Tuning a minibinder against 3-dehydroquinate dehydratase

The target is a bacterial 3-dehydroquinate dehydratase, with this sequence: MNKPKVLVLNGPNLNLLGKREPRIYGSETLQDVERRCADAAHALGLALEFRQSNAEHQLIDWLHDAREHVAGVVINPAAYTHTSVAIADALAALGKPIIEVHISNVHRREAFRHHSFVSALADGVICGCGTEGYVFALRRLATLIGGEGAR

The starting binder has this sequence: NEEMKKALKKAKKLYKEAEEEFEYVWENYDVKNDETARKILFSLVMMAEEAEFKIDQLEEKLQ

A model of the two together, with the target as the first chain:
């Protein structure tokens, strides 16, 4: 059986998840999130690739590579949400379903967090659901890959 | 304790300054087409995140 592969891509400072600001982001580490994503992907019949970088160019290179071998992307761009046209251009070039995720509800926070270069390119935006938001994103992505969901 | 209250006040000021400068740049520069402006925005977000971390730590200790 061919499992569609999905990329879960994480931007700057997410490597520190669970180590800083638990009142905002909770106590789960990025490795805990990866484990939850792996379990969810398995249950959904998806293969998982899970990556994090603080470097804009690395995120872009992974998105370019993903064009060739993944069926869809979940992205938490972190600080690059508000600041990176280059990542947005890489997402526009992807040609695959995209779900944007934020652990906190960025719309309840400071006005600068409301600005996004990414959201207009995403097939869905999930924010404020904690680390569970990644699992919700994978479930939605599975539907979009199967061609059953509304766009 | 007095040092922590002073540090908290400084961190909150830095956060507010980063937030205000971000909005100034966003509103007054063509950020979609100006890479230098976007690099400034990124630096401001990273400054705000560091300040936010300090605020969270200090408020927890001062409870």
């Amino acid at each position: 059986m061919n499992k569609p592969k999905v990329l879960v891509l994480n931007g700057p400072n997410l490597n520190l998840l669970g180590k800083r600001e638990p009142r905002i982001y909770g106590s789960e580490t990025l490795q805990d999130v990866e484990r939850r994503c792996a379990d969810a992907a398995h249950a959904l019949g998806l293969a998982l690739e899970f990556r994090q970088s603080n470097a804009e160019h690395q995120l872009i290179d992974w998105l370019h590579d993903a064009r060739e071998h993944v069926a869809g992307v979940v992205i938490n761009p972190a600080a690059y949400t508000h600041t990176s046209v280059a990542i947005a251009d890489a997402l526009a070039a992807l040609g695959k379903p995209i779900i944007e995720v934020h652990i906190s509800n960025v719309h309840r926070r400071e006005a600068f967090r409301h600005h996004s270069f990414v959201s207009a390119l995403a097939d869905g935006v999930i924010c404020g659901c904690g680390t569970e938001g990644y699992v919700f994103a994978l479930r939605r992505l599975a539907t979009l890959i199967g061609g059953e969901g509304a766009r | 304790n007095e040092e922590m209250k002073k540090a908290l006040k400084k961190a909150k000021k830095l956060y507010k300054e980063a937030e205000e400068e971000f909005e100034y740049v966003w509103e007054n520069y063509d950020v979609k087409n100006d890479e230098t402006a976007r690099k400034i925005l990124f630096s401001l977000v990273m400054m705000a995140e560091e300040a936010e971390f300090k605020i969270d730590q200090l408020e927890e200790k001062l409870q």

Every structure and binding outcome here is predicted by computer, and none is measured.

The first variant makes the binder substitutions Phe22Met, Leu41Ala, Glu59Gln and Gln63Arg. Phe22 rests against the target's His82, Phe112 and His115, Leu41 against its Thr83. Glu59 forms a salt bridge with target Arg23, which Gln63 only grazes. The combination is predicted to be harmful. Met22 keeps only Phe112, Ala41 hardly reaches Thr83, and the salt bridge disappears. Thinner packing and a lost charge pair probably both contribute, and the starting design stays.

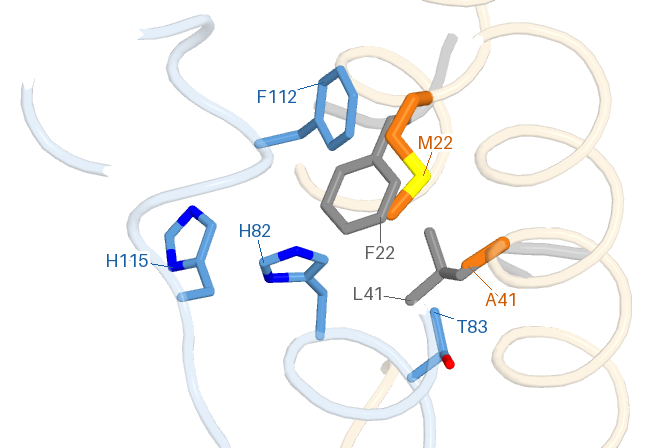
Phe22Met and Leu41Ala by target His82, Thr83, Phe112 and His115, with old side chains gray, new ones orange and target residues blue. In every panel, a dashed line is a polar contact in that particular model; the text follows the consensus of the predictions, so the two can differ.

Next come Arg38Lys, Glu52Val, Phe53Lys and Gln63Lys. Arg38 lies on the target's Val85 and Phe117, and Phe53 on its Arg20 and Glu21. Glu52 forms salt bridges with target Arg109 and Arg113, though it also sits near the like charges of Glu21 and Glu110. This variant is far less likely to bind, by the model, which cannot place it confidently. Valine cannot pair with arginines, and that may be part of the trouble.

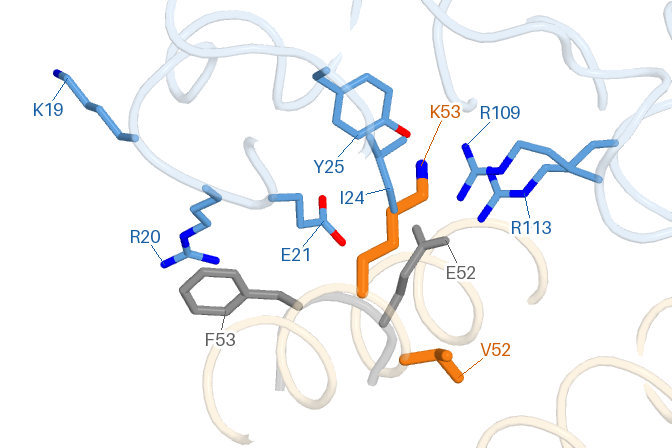
Glu52Val and Phe53Lys, overlaid on the earlier pose, near target Arg20, Glu21, Arg109 and Arg113.

Phe53Lys returns with Trp26Tyr, Val31Tyr and Ala48Phe. Trp26 covers the target's His115 and Phe117, while Val31 and Ala48 just brush its Phe117 and Phe112, respectively. The set is predicted to be very harmful, and no reliable pose emerges. A smaller ring at 26 could cover less surface, and a bulky one at 48 could crowd the interface.

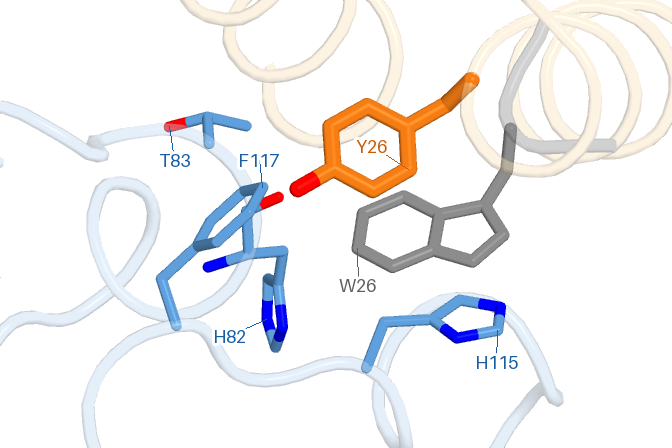
Trp26Tyr, overlaid on the earlier pose, beside target His115 and Phe117.

Another variant combines Lys32Glu, Leu41Met and Glu49Asp. Lys32 skims the target's Val85 and Phe117, Leu41 meets its Thr83, and Glu49 hydrogen-bonds to its Asn13. By the model, the result is more likely to bind, and all three substitutions are carried forward. Glu32 and Met41 touch the target only lightly, but Asp49 now forms a salt bridge with target Arg113. The shorter acid seems well placed for that arginine, although its effect is not isolated.

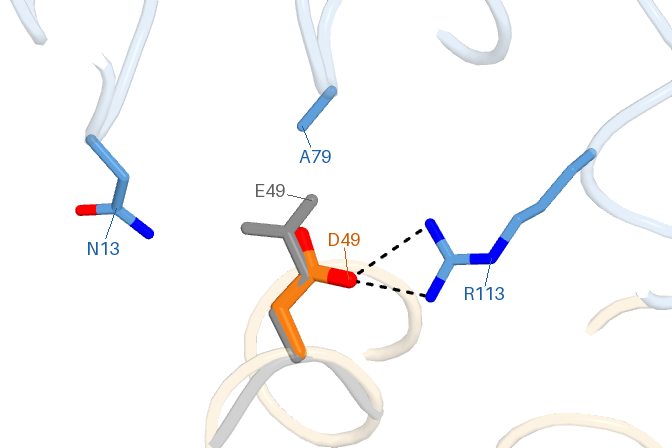
Glu49Asp among target Asn13, Ala79 and Arg113.

On this new background come Tyr15Val, Asp49Ser and Gln63Phe. Tyr15 hydrogen-bonds to the target's Glu110 and Arg113, Asp49 pairs with the same arginine, and Gln63 has no lasting contact. Predicted binding falls sharply, with no dependable placement. Valine lacks the hydroxyl and serine lacks the charge, so Arg113 probably loses partners on both binder helices.

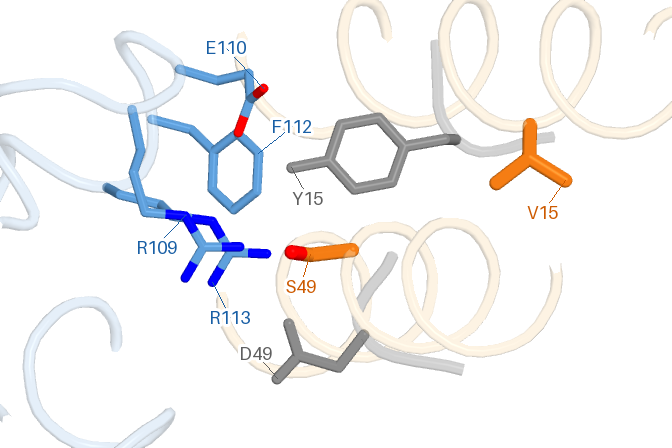
Tyr15Val and Asp49Ser, overlaid on the earlier pose, near target Glu110 and Arg113.

The next substitutions are Glu19Lys, Phe22Tyr, Arg38Asn and Glu52Leu. Glu19 leans on the target's Glu110 and Phe112, Phe22 on its His82, Phe112 and His115. Arg38 and Glu52 hold their original contacts. The model rates this variant much less likely to bind and settles on no pose. Leucine would give up Glu52's salt bridges, but the other changes may matter too.

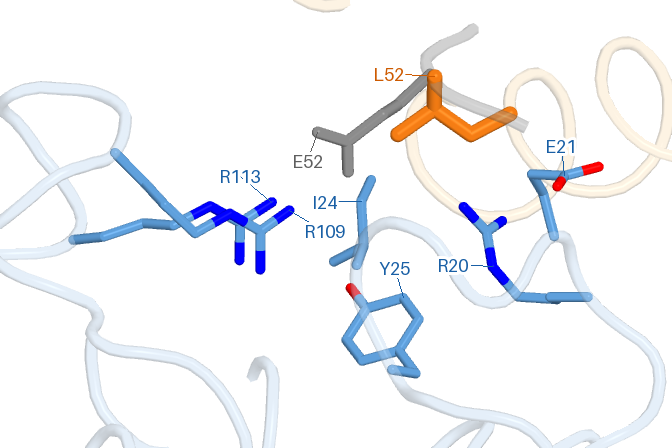
Glu52Leu near target Glu21, Ile24, Arg109 and Arg113.

Met4Leu, Leu14Ile, Glu19Gly and Phe53Asn follow. Met4 and Leu14 have no steady target contact, and Glu19 sits against target Glu110 and Phe112. Phe53 packs against the target's Arg20 and Glu21, with a backbone hydrogen bond to the latter. Together the substitutions are predicted to be helpful, and this becomes the best design so far.

Asn53 keeps the phenylalanine's contacts, while Gly19 scarcely touches Phe112. The binder's Ala48 now packs against that ring, and its Glu52 against target Glu21. Removing an acid beside Glu110 may ease repulsion, and a polar residue may suit the charged Arg20 and Glu21, but neither idea is tested alone.

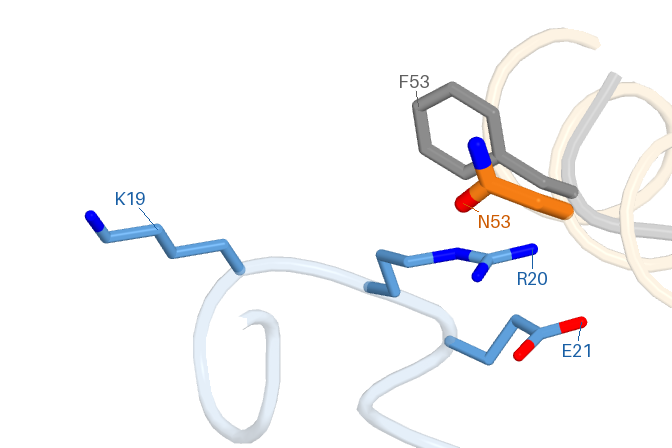
Phe53Asn beside target Lys19, Arg20 and Glu21.

Then come Glu23Asp, Phe42Met, Glu52Arg and Gln63Met. Glu23 hydrogen-bonds to the target's His115 and the backbone of its Phe112, and Phe42 nestles among its Pro12, Ala79, Tyr80 and Thr83. Glu52 holds its arginine pair, while Gln63 grazes target Arg23. The predicted harm is large, and the pose becomes uncertain. Aspartate may be too short for Glu23's bonds, and Arg52 would face positive charges.

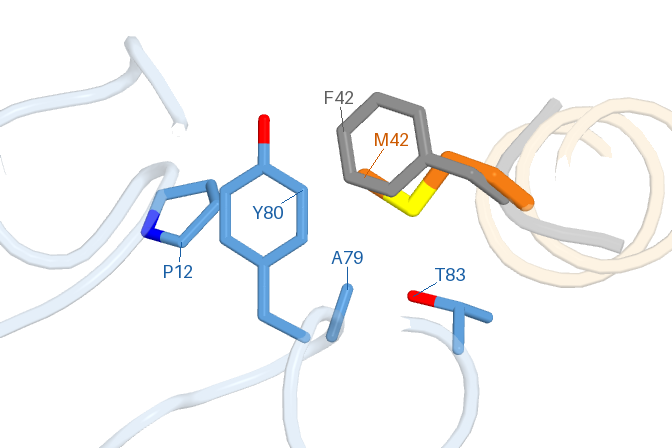
Phe42Met among target Pro12, Ala79, Tyr80 and Thr83.

Tyr15Gln, Met41Gln and Glu52Lys alter both binder partners of target Glu110's neighborhood, Tyr15 and Glu52, along with Met41's light touch around target Thr83. This variant is less likely to bind, by the model. Gln15 loses the hydrogen bonds to Glu110 and Arg113, and Lys52 keeps only packing against target Ile24. The missing polar links are a likely cause. Still, a pose survives, so losing the acid at 52 need not undo the whole complex.

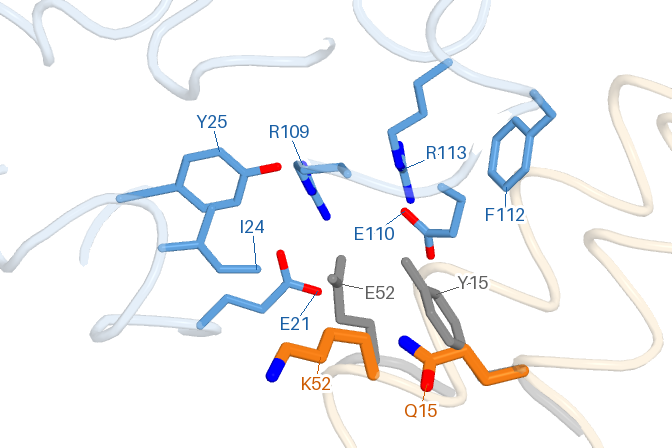
Glu52Lys and Tyr15Gln near target Ile24, Arg109, Glu110 and Arg113.

Arg38Gln, Phe42Tyr and Glu52Val change the residues facing the target's Val85 and Phe117, its Tyr80 patch, and its arginine pair, respectively. They are predicted to be strongly harmful, leaving no trustworthy pose. Tyrosine's added hydroxyl may fit poorly where Phe42 sits, although the missing salt bridges at 52 cloud that reading.

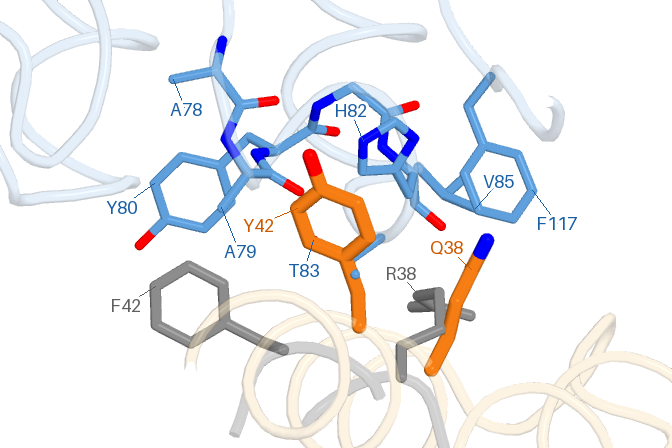
Phe42Tyr and Arg38Gln, overlaid on the earlier pose, by target Tyr80, Thr83, Val85 and Phe117.

Asp49Glu and Asn53Phe restore two starting residues, alongside Glu52Met. Asp49 pairs with target Arg113 and has a backbone hydrogen bond to target Arg20, while Glu52 and Asn53 both touch target Glu21. Binding becomes far less likely in the model, which offers no firm placement. Glu49 did not pair with Arg113 in the starting design, so with methionine at 52 that arginine may have no acid partner left.

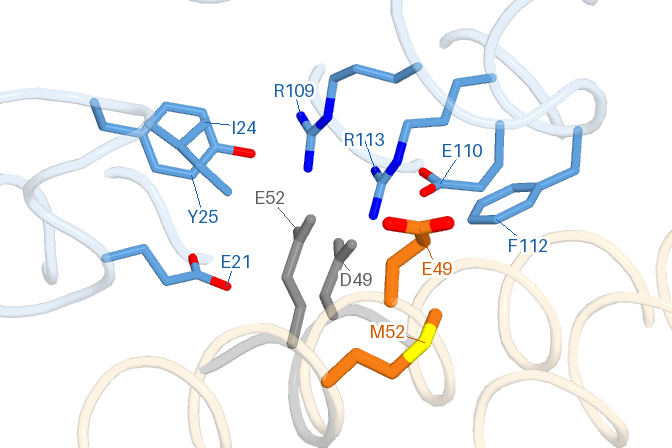
Glu52Met and Asp49Glu, overlaid on the earlier pose, near target Arg109 and Arg113.

Asn53Phe appears again with Val45His and Asp56Phe. Val45 fits against the target's Ala79, His82 and Phe112, and both Asn53 and Asp56 lie along its Glu21. The model finds this variant less likely to bind. His45 keeps the same neighbors and Phe56 adds target Pro22, but Phe53 retains only Arg20, without the backbone bond to Glu21. The binder's Phe22 also slips off target His115, suggesting that the extra bulk shifts the fit.

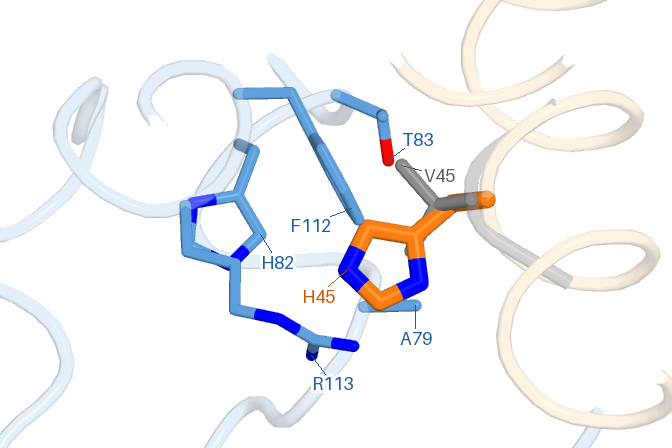
Val45His among target Ala79, His82 and Phe112.

The next variant carries Tyr15His, Glu32Lys, Asp49Ser and Glu50Arg. Tyr15 and Asp49 both engage target Arg113, Glu50 forms a salt bridge with target Arg20, and Glu32 skims target Phe117. It is predicted to be very harmful. His15 still bonds to target Glu110 but not Arg113, Ser49 hardly reaches either arginine, and Arg50 has no steady contact. Lys32's new packing against Phe117 apparently cannot make up for the lost charge pairs.

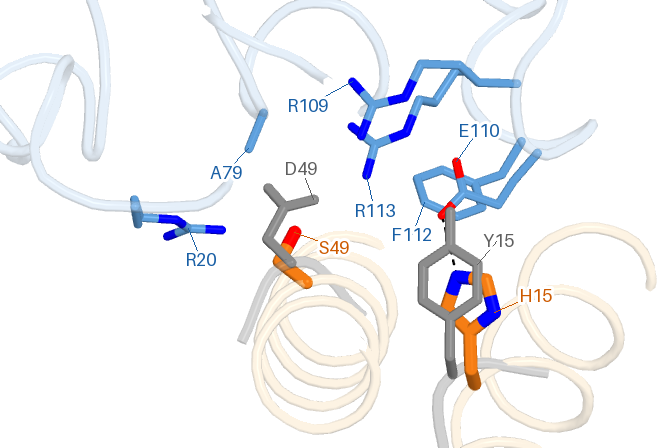
Tyr15His and Asp49Ser near target Arg20, Glu110 and Arg113.

Glu32Leu, Arg38Tyr, Ala48Asp and Glu52Arg come next. Glu32 and Arg38 face the target's Val85 and Phe117, Ala48 rests on its Phe112, and Glu52 pairs with its arginines. By the model, binding is much less likely, and the pose is unresolved. Asp48 would press a charge against a nonpolar ring, and Arg52 could repel its former partners.

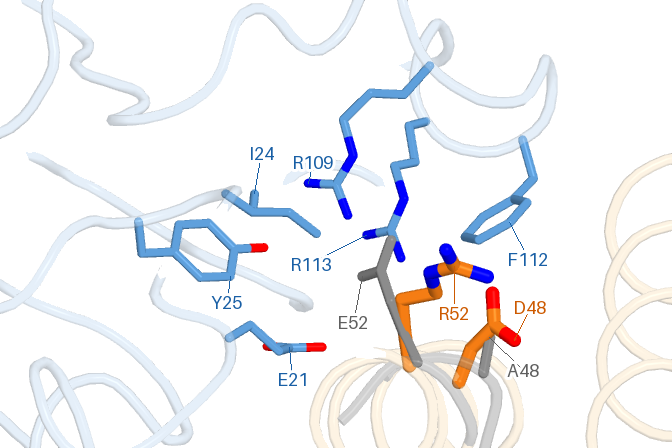
Glu52Arg and Ala48Asp, overlaid on the earlier pose, by target Arg109, Phe112 and Arg113.

With Phe42Asp, Asp49His and Glu60Leu, the changes fall on the ring against target Tyr80, an acid paired with target Arg113, and a residue that just brushes target Arg23. Severe harm is predicted, with no convincing complex. Burying aspartate in a largely nonpolar patch is probably costly, and histidine is a poor partner for arginine.

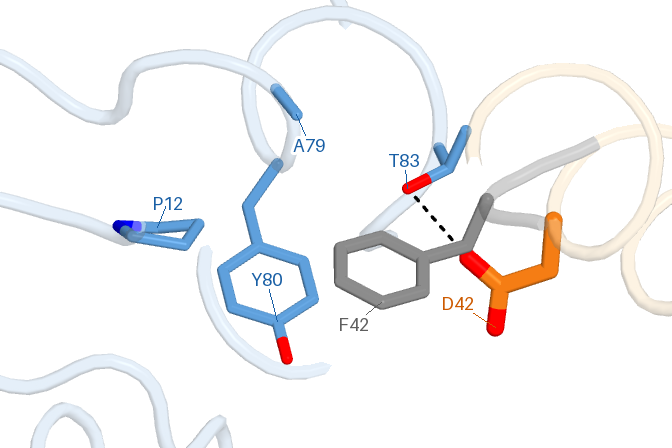
Phe42Asp among target Pro12, Ala79, Tyr80 and Thr83.

Phe42Asn is tried with Glu32Asp, Asn53Leu and Glu59Ile. Besides Phe42's patch, these involve Glu32's faint contacts, Asn53's hold on target Arg20 and Glu21, and Glu59's salt bridge to target Arg23. This variant is also far less likely to bind, by the model, and cannot be positioned reliably. Even an uncharged polar residue may be a poor replacement for the ring, though the bridge at 59 goes too.

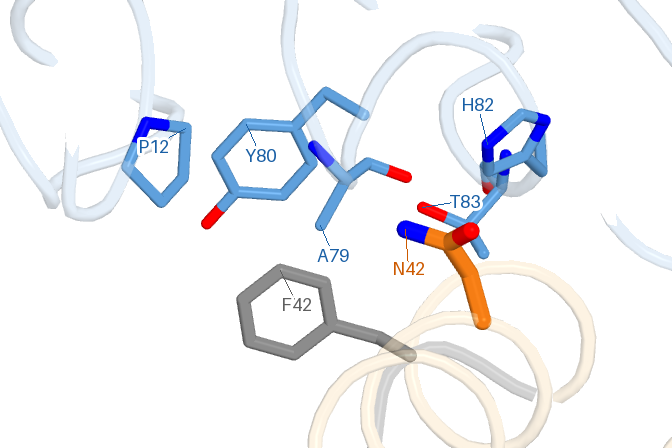
Phe42Asn, overlaid on the earlier pose, among target Pro12, Ala79, Tyr80 and Thr83.

Glu23Lys, Arg38Phe, Glu52Ser and Asn53Thr replace residues that reach the target's His115, Phe117, arginine pair and Glu21, respectively. The prediction is much worse, again without a credible pose. Lysine cannot accept the hydrogen bond that target Phe112's backbone probably offers Glu23, and serine cannot form Glu52's salt bridges.

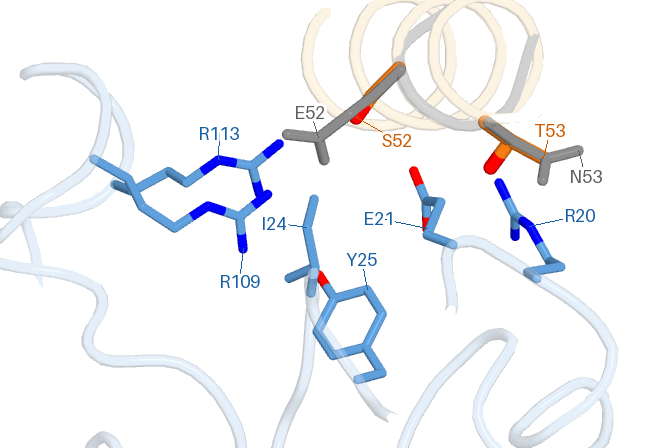
Glu52Ser and Asn53Thr, overlaid on the earlier pose, near target Arg20, Glu21, Arg109 and Arg113.

Glu23Leu, Phe42Met and Asp56Ser change the hydrogen-bonding partner of target Phe112 and His115, the ring in the Tyr80 patch, and a contact with target Glu21. They are predicted to be highly harmful. Leu23 still packs against target Ala111 and Phe112 but makes no hydrogen bonds, Met42 loses target Pro12, and Ser56 stays on Glu21. The binder's Val45 also loses target His82 and Phe112. New hydrogen bonds from its Trp26 and Asn53 do not seem to offset the looser center.

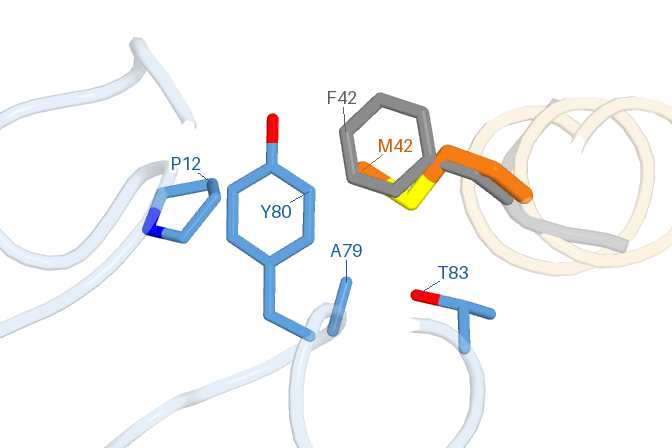
Phe42Met beside target Pro12, Ala79, Tyr80 and Thr83.

The best design overall carries Met4Leu, Leu14Ile, Glu19Gly, Lys32Glu, Leu41Met, Glu49Asp and Phe53Asn. It has a confidently predicted interface and is far more likely to bind than the start, by the model. Its sequence is: NEELKKALKKAKKIYKEAGEEFEYVWENYDVENDETARKIMFSLVMMADEAENKIDQLEEKLQ

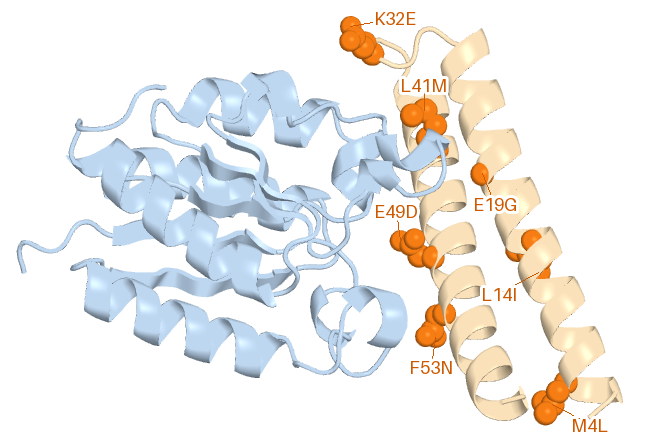
The final complex, with the target pale blue, the binder pale orange and side chains that differ from the start as orange spheres.

The predictions favor a packed, largely nonpolar center. On the binder, that means phenylalanine at 42 for the target's Pro12, Ala79, Tyr80 and Thr83, and aromatic Phe22 and Trp26 over its His82, Phe112, His115 and Phe117. Small nonpolar residues at 45 and 48 fit against target Phe112. Arg38 lies over target Val85 and Phe117, though it was only ever replaced together with Glu52.

Around that center, the model prefers acids facing the target's arginines: Asp49 for Arg113, Glu52 for Arg109 and Arg113, Glu50 for Arg20, and Glu59 for Arg23. It also favors the hydrogen bonds of binder Tyr15 and Glu23, and accommodates glycine at 19 and asparagine at 53.

Since substitutions always came in groups, these preferences are inferences. The changes they argue against are removing or reversing those acids, replacing Phe42, dropping the hydrogen bonds at 15 and 23, and adding bulk or charge at 45 and 48.